# Substitutions in a nanobody against a DUF3783 domain protein

The nanobody covered a surface of a DUF3783 domain-containing protein from Oscillibacter in which a strand, offering backbone hydrogen bonds, was flanked by helices and loops bearing both hydrophobic and charged side chains. All structures and outcomes described here were computed, and none was tested in the laboratory.

Target sequence: MAGKILLFGFEDLPAILAVSAAAEPFGAEAVPVARGDYGRPIAALAGLEGGAGVPYAGGPLGGRMMVLCGLEDRLAALLPVLAQAGAGPDCLKAVLTDHNRGWNALRLFEELSRERRALSGK

Starting nanobody: ELQLVESGGGLVQAGGSLTVSCAASGFTVSDYSMGWSRQAPGKERELVAYISKRGLKSYEDTVKGRFTISRDNAKNTLYLQMNSLKPEDTAMYYCARPSENSAEPAYWGQGTQVTVSG

Predicted complex (target, then binder):
């Protein structure tokens, strides 16, 4: 499977292009996700299955998030490069897994935010 | 109670080999992505090796070809085999369990010191 990086909350074209350029040598395509699609399953947004999900008309997530799909064999090399491209610690980063593939962006963002707070509170 | 205990660190000559281990309790290592991070004095912690739930492995560029991450599910233990060690590999090595969904590893254990002389 070709690798994909789903981008949520990236509202600035230069930021999207910087991530796209950084991802290209890793065989990864950056895929910006429109707010109206935040109700769709992550796997559907990655093109791995169908699914319209629940229509979404709510507000923004409250931050930037990306989902790395099919990139586990390149992860340790890819993370520093994404940070250099401007997607550092302020961008939440998930891996698409069998556990979360059916979640929508809101649930995934909430869970990643909860996990980060738990690590900081330790 | 979730616990990660690193061991196997020590002093080794440049060019040598060492295996560090991480005994996990409170969870099953094969149910999670796992990793090894290291921190040298005065430097930021860096991920050096990662293994996904499915067994896909990745390595930081400077250790690729020299380090091998593995796990033994029967012993609930994660390993890092380190070959061709260099003085710049000197660091505290931490076993890490990423959160269930995060691409970035979490710090969990106390660490085990690896010192490479020469």
């Amino acid at each position: 499977m070709a690798g994909k990086i789903l981008l949520f909350g990236f509202e600035d074209l230069p930021a999207i292009l910087a991530v796209s350029a950084a991802a290209e040598p890793f065989g990864a395509e950056a895929v910006p996700v429109a707010r109206g699609d935040y109700g769709r399953p992550i796997a559907a947004l990655a093109g791995l299955e169908g699914g319209a999900g629940v229509p979404y008309a709510g507000g923004p997530l409250g931050g930037r998030m990306m989902v790395l799909c099919g990139l586990e064999d390149r992860l340790a090399a890819l993370l520093p490069v994404l940070a250099q491209a401007g997607a550092g610690p302020d961008c939440l980063k998930a891996v698409l897994t069998d556990h979360n593939r059916g979640w929508n962006a809101l649930r995934l963002f909430e869970e990643l935010s909860r996990e980060r707070r738990a690590l900081s509170g330790k | 109670e979730l616990q990660l205990v690193e061991s196997g660190g020590g002093l080794v000559q440049a060019g040598g080999s060492l295996t560090v281990s991480c005994a996990a309790s409170g969870f099953t290592v094969s149910d999670y992505s796992m990793g090894w991070s290291r921190q040298a004095p005065g430097k930021e912690r860096e991920l050096v090796a990662y293994i996904s739930k499915r067994g896909l492995k990745s390595y930081e560029d400077t250790v690729k070809g020299r380090f091998t991450i593995s796990r033994d599910n029967a012993k609930n233990t994660l390993y890092l085999q380190m070959n061709s060690l260099k003085p710049e590999d000197t660091a505290m090595y931490y076993c890490a369990r990423p959160s269930e969904n995060s691409a970035e590893p979490a710090y969990w254990g106390q660490g085990t010191q690896v010192t490479v002389s020469g």

Residues are numbered sequentially along each chain, not by an antibody scheme. In the starting design, which served as the first lead, the binder's CDR2 lay against target residues E72 to A76. Its CDR3 followed the target strand from K93 to V95 and reached the helix carrying E115 and L119.

## Trial 1: N101V

Replacing N101 in the binder's CDR3 with valine was predicted to destabilize the complex. The asparagine had paired its backbone with that of target V95, hydrogen-bonded to N100 and E115, and rested against W103 and L108. The variant could not be placed reliably on the target. Valine's side chain cannot form hydrogen bonds, which probably mattered in this partly polar site. N101 was retained.

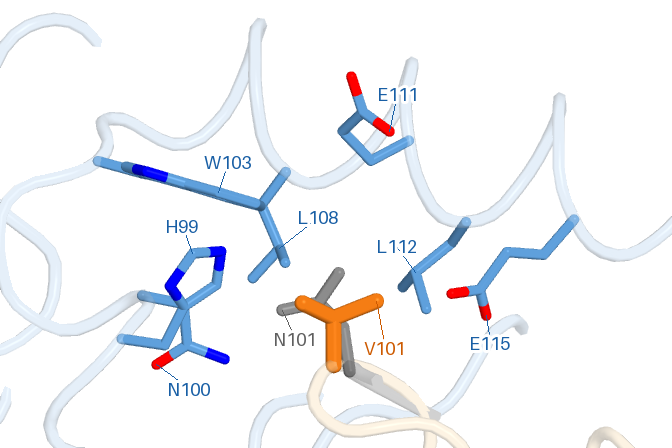
N101V, with the old side chain in gray, the new one in orange and target residues, including N100, W103, L108 and E115, in blue. The close-ups each come from a single predicted structure, whose polar contacts are dashed; the text goes by what most predictions agree on, which may be fewer bonds.

## Trial 2: E104Q

The CDR3 substitution E104Q left predicted stability about the same and was not adopted. Glutamate had formed salt bridges with target K93 and R116, whereas the neutral glutamine leaned on L79. Elsewhere, the backbone of binder E100 gained a hydrogen bond to target T97, and binder S102 lost its bond to the K93 backbone. Either the salt bridges contributed little or the new contacts made up for them.

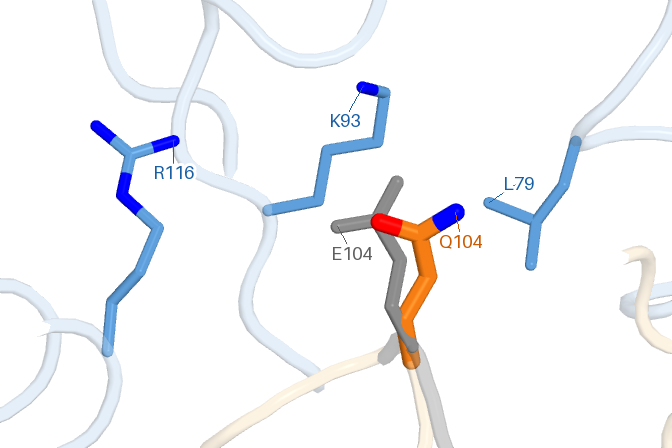
E104Q beside target L79, K93 and R116.

## Trial 3: S58L

In CDR2, S58L was predicted to destabilize the complex. The serine had hydrogen-bonded to the backbone of target E72 and A76 while fitting against D73 and R74. No dependable binding mode emerged with leucine, which is larger and lacks the hydroxyl that probably suited this close approach to the target's main chain. The current lead kept S58.

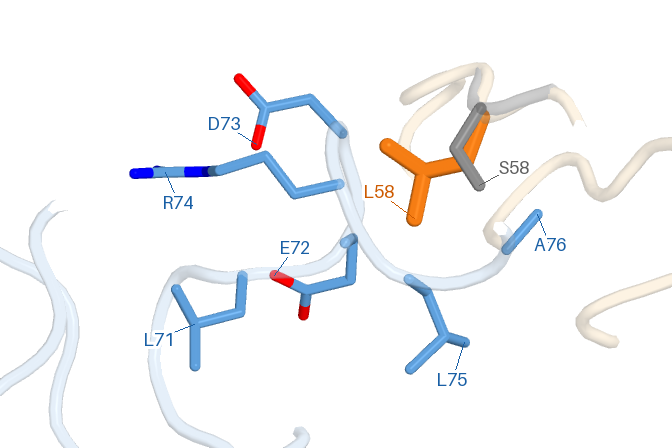
S58L, laid onto the earlier design's pose, with target residues L71 to A76.

## Trial 4: K57F and Y59W

Made together, the CDR2 substitutions K57F and Y59W were predicted to destabilize the complex. Binder K57 had only grazed target E72 and D73, and Y59 had been similarly marginal at A76 and A77. The variant's position on the target was uncertain. Such faint original contacts did not explain the result, and neither substitution could be blamed alone. Both were dropped.

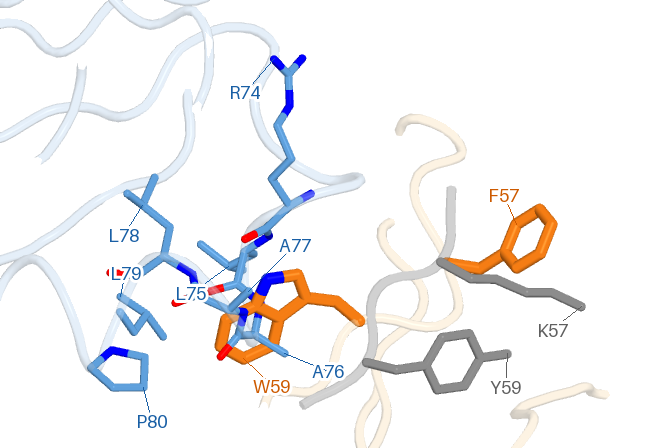
K57F and Y59W, superposed on the earlier design's pose, with target residues R74 to P80.

## Trial 5: S102D

Introducing aspartate through S102D, in CDR3, was predicted to destabilize the complex. Serine had donated a hydrogen bond to the backbone of target K93, and the variant had no trustworthy placement. A charged aspartate cannot donate that bond, but E104Q had lost it without penalty, so the added charge or bulk seemed the likelier cause. Serine stayed.

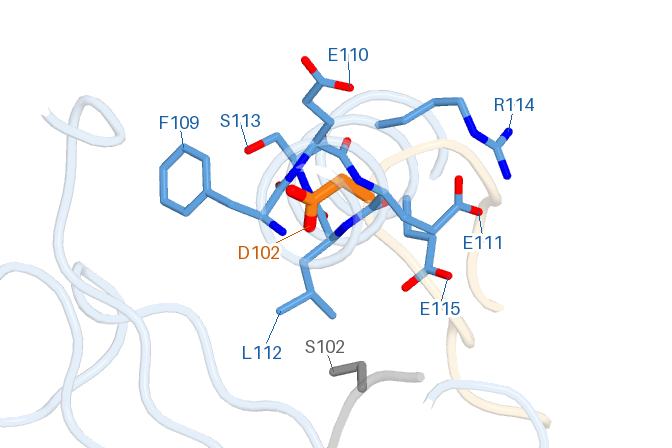
S102D, overlaid on the earlier design's pose, with target residues F109 to E115.

## Trial 6: Y59F

Y59F, in CDR2, made no appreciable difference to predicted stability. Like tyrosine, phenylalanine merely brushed target A76 and A77, although binder Y107 gained contact with target L119. The hydroxyl appeared dispensable at this peripheral position, and the current lead was unchanged.

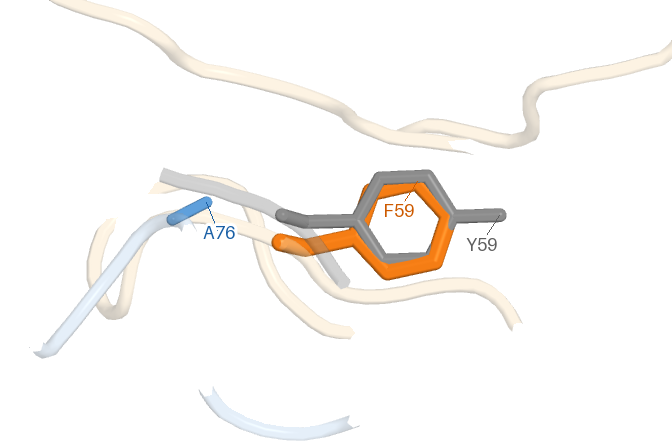
Y59F near target A76.

## Trial 7: Y50R

With Y50R in CDR2, the complex was predicted to be about as stable as before. Tyrosine had lain against target E72 and L75. Arginine kept the L75 contact but formed no salt bridge with E72, despite their opposite charges. Binder S99 also lost its packing against target E115, and S102 its bond to the K93 backbone. The substitution was not carried forward.

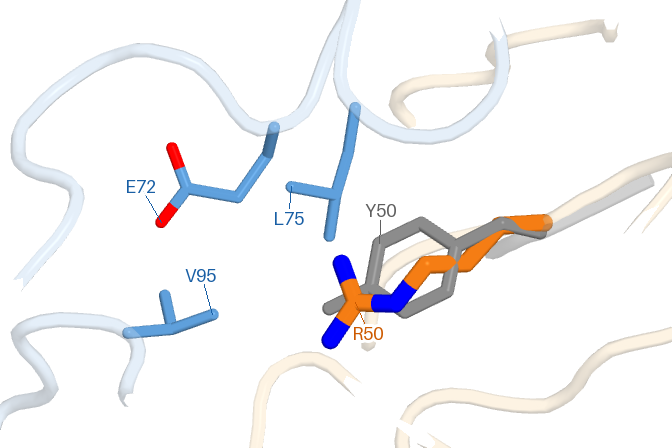
Y50R with target E72, L75 and V95.

## Trial 8: K57D

The CDR2 charge reversal K57D was predicted to be roughly neutral and was set aside. Lysine had skimmed target E72 and D73, and aspartate remained in slight contact with D73. Tolerance of either charge near these acidic residues suggested that the side chain engaged them very little.

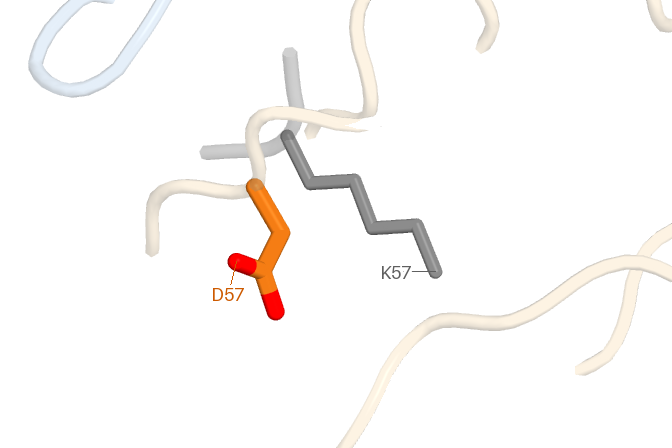
K57D, with no target residue near enough to be drawn.

## Trial 9: N101W

Tryptophan in CDR3, introduced by N101W, was predicted to destabilize the complex. Asparagine's hydrogen bonds to target V95, N100 and E115 gave way to an arrangement too uncertain to interpret. Although target W103 and L108 offered hydrophobic surface, the large indole probably could not reproduce the fit and bonding of a small amide. The current lead stood.

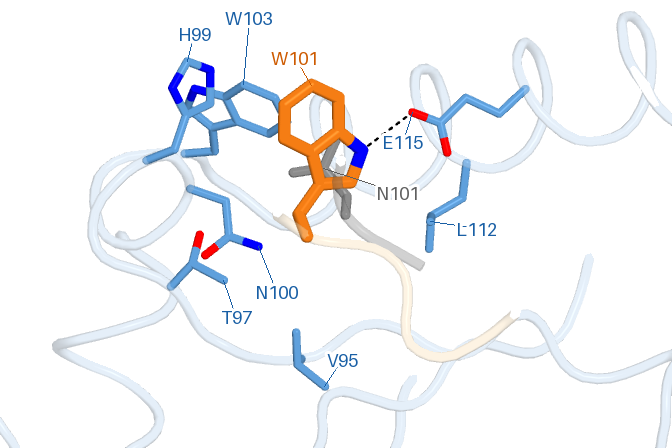
N101W among target residues including V95, N100, W103 and E115.

## Trial 10: S58K

The CDR2 substitution S58K was predicted to destabilize the complex and was rejected. Serine had bonded to the backbone of target E72 and A76, whereas the lysine variant could not be positioned with confidence. Lysine might seem suited to the acidic E72 and D73, but its result, together with that of leucine, pointed to a need for a small hydroxyl-bearing residue.

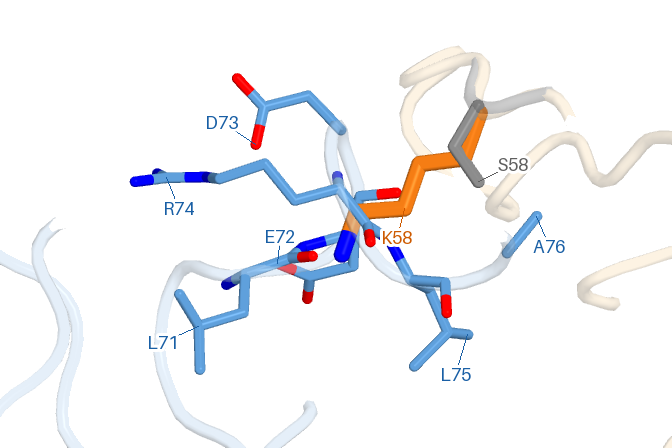
S58K, laid onto the earlier design's pose, alongside target residues L71 to A76.

## Trial 11: Y50F

Predicted stability was essentially unchanged by Y50F in CDR2. Phenylalanine preserved the ring's contacts with target E72 and L75, suggesting that the hydroxyl added little in this background. The starting design remained the current lead.

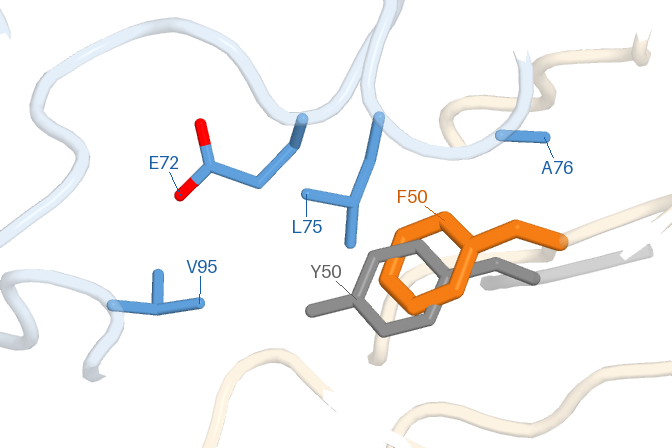
Y50F with target E72, L75, A76 and V95.

## Trial 12: S99T

In CDR3, S99T was predicted to stabilize the complex, and the variant became the current lead. Threonine kept serine's hydrogen bond and close contact with target E115. Binder Y107 gained contact with target L119, while S102 lost its bond to the K93 backbone and E104 its salt bridge with R116. These exchanges did not clearly explain the gain, though the branched side chain may have steadied the loop while preserving the hydroxyl.

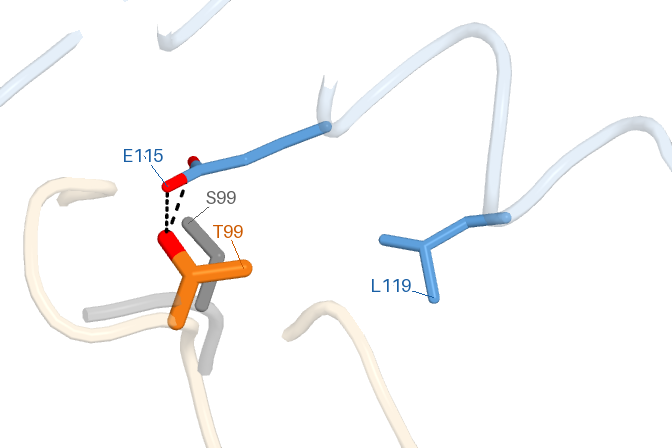
S99T beside target E115 and L119.

## Trial 13: L56Q and K57T

The paired CDR2 substitutions L56Q and K57T were predicted to stabilize the complex. In the current lead, L56 had touched target E72 and D73, whereas glutamine touched only D73. Position 57 stayed at the fringe of D73. A polar amide may have suited this acidic loop better than leucine, but the contacts offered no clear explanation, and neither substitution was tested alone. Both joined S99T in the current lead.

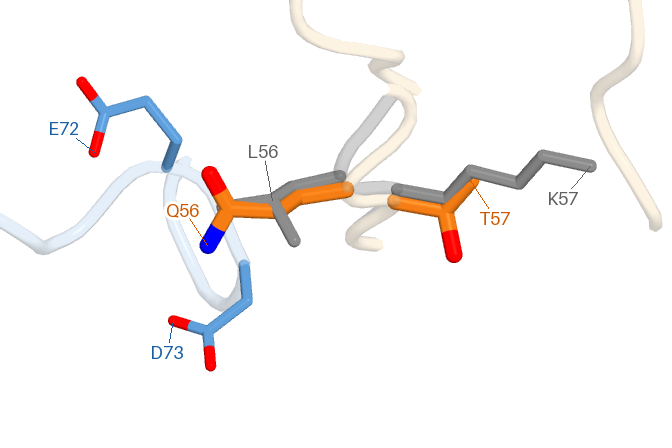
L56Q and K57T with target E72 and D73.

## Trial 14: T99S and A103L

Combining the reversion T99S with A103L, both in CDR3, was predicted to destabilize the complex. Serine kept the hydrogen bond to target E115 but lost threonine's packing there. Binder A103 had paired its backbone with target K93 and nestled against K93 and A94. Leucine gave up that pairing and reached L75, L79 and V95 instead.

The changes spread through the binder. Y59 gained a backbone bond with target A77, S102 bonded to E115, and E104 traded its K93 salt bridge for contact with L119, which binder A106 and Y107 no longer touched. Leucine may have pushed the loop off the strand, but the reversion also undid a favorable substitution, so the loss could not be assigned to A103L alone. Neither was kept.

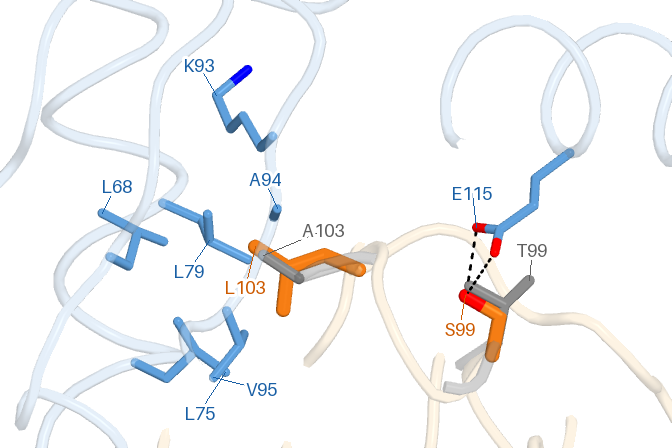
T99S and A103L with target residues including L75, L79, K93, V95 and E115.

## Trial 15: N101E

N101E placed an acid in CDR3 and was predicted to destabilize the complex. Glutamate hydrogen-bonded to target H99 and N100, contacted W103, L108, L112 and E115, and bonded to E115 through its backbone. However, asparagine's backbone pairing with V95 disappeared, and the new carboxylate sat near the like charge of E115.

Elsewhere, binder T99 reached target L119, and E100 and S102 gained hydrogen bonds to E115 and K93, respectively, while Q56 lost its packing against D73 and E100 against H99. Repulsion and the lost strand pairing probably outweighed the additions. N101 was retained.

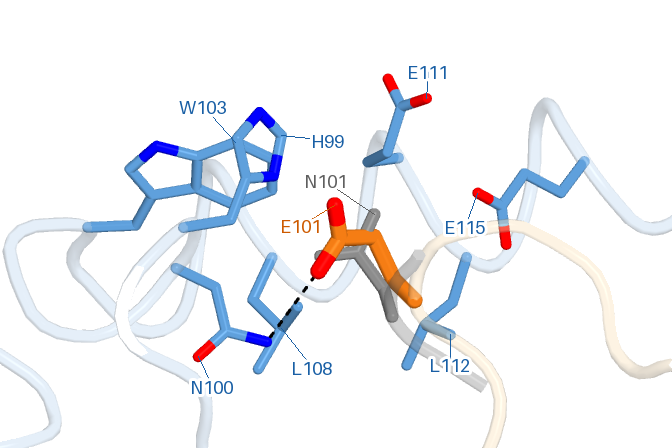
N101E among target residues including H99, N100, W103, L112 and E115.

## Trial 16: N101I

The CDR3 substitution N101I was predicted to destabilize the complex severely and was discarded. No credible binding geometry replaced the one in which asparagine bonded to target V95, N100 and E115. Isoleucine is close to asparagine in size but branched and nonpolar. Together with valine, tryptophan and glutamate, it suggested that this site favored a compact, neutral side chain able to both donate and accept hydrogen bonds.

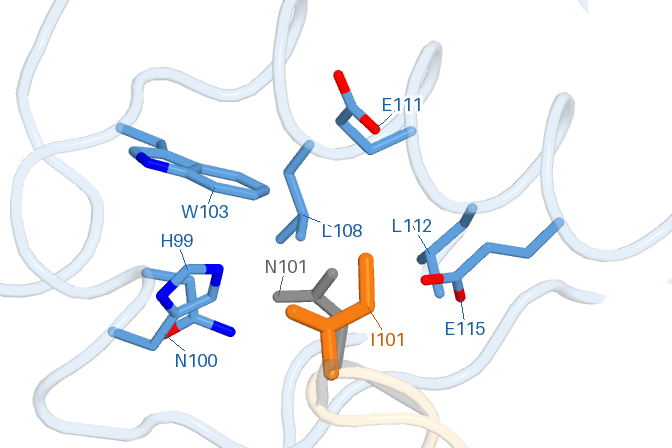
N101I with target residues including N100, W103, L108 and E115.

## Trial 17: P105A

The CDR3 substitution P105A was predicted to stabilize the complex greatly and was carried forward. Proline had made no persistent target contact, whereas alanine settled against target E115. Binder Y50 gained a hydrogen bond to target E72, S102 recovered its bond to the K93 backbone, and E104 added packing against K93. Contacts of binder A103 with target A94, and of A106 with L119, were lost. Removing proline's ring relaxes a backbone constraint, which may have let the loop fit the strand and helix more closely.

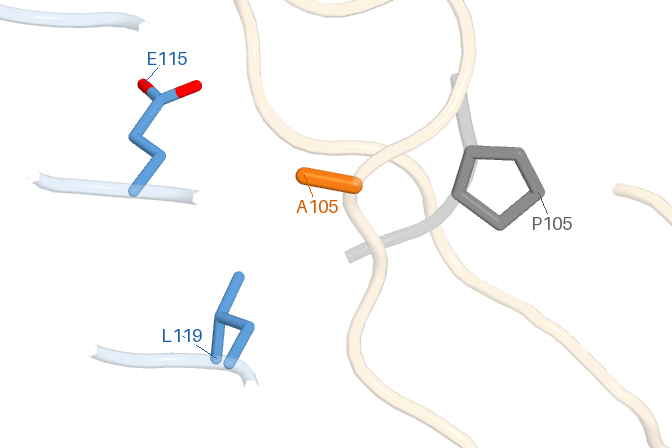
P105A beside target E115 and L119, with the old binder laid onto the new pose.

## The resulting design

The best design carried L56Q, K57T, S99T and P105A. Its complex was predicted to be far more stable than the starting one, and its interface was modelled with confidence.

Final nanobody: ELQLVESGGGLVQAGGSLTVSCAASGFTVSDYSMGWSRQAPGKERELVAYISKRGQTSYEDTVKGRFTISRDNAKNTLYLQMNSLKPEDTAMYYCARPTENSAEAAYWGQGTQVTVSG

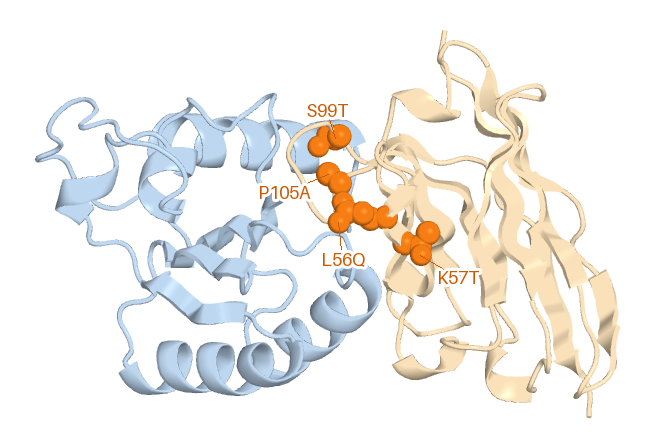
The whole final complex, with the target in pale blue, the binder in pale orange and side chains that differ from the start as orange spheres.

## What this target wants from a binder

The predictions favored a CDR3 that paired its backbone with the target strand, through binder N101 at V95 and A103 at K93. Asparagine was preferred at 101, where it also bonded to target N100 and E115, over aliphatic, aromatic and acidic alternatives. Beside target E115, threonine was favored over serine at binder position 99, and alanine strongly over proline at 105. Small residues appeared safest at 102 and 103, although the evidence at 103 came only from a paired substitution.

In CDR2, the predictions favored a small hydroxyl-bearing side chain at 58, against the target backbone, and the polar pair Q56 and T57 near target D73. Binder position 50 tolerated other large side chains that maintained contact with target L75, and neither the hydroxyl of Y59 nor the charges of K57 and E104 appeared essential in the starting design. The changes to avoid were replacement of N101, bulk at 58, an acid at 102, and the combination of phenylalanine at 57 with tryptophan at 59.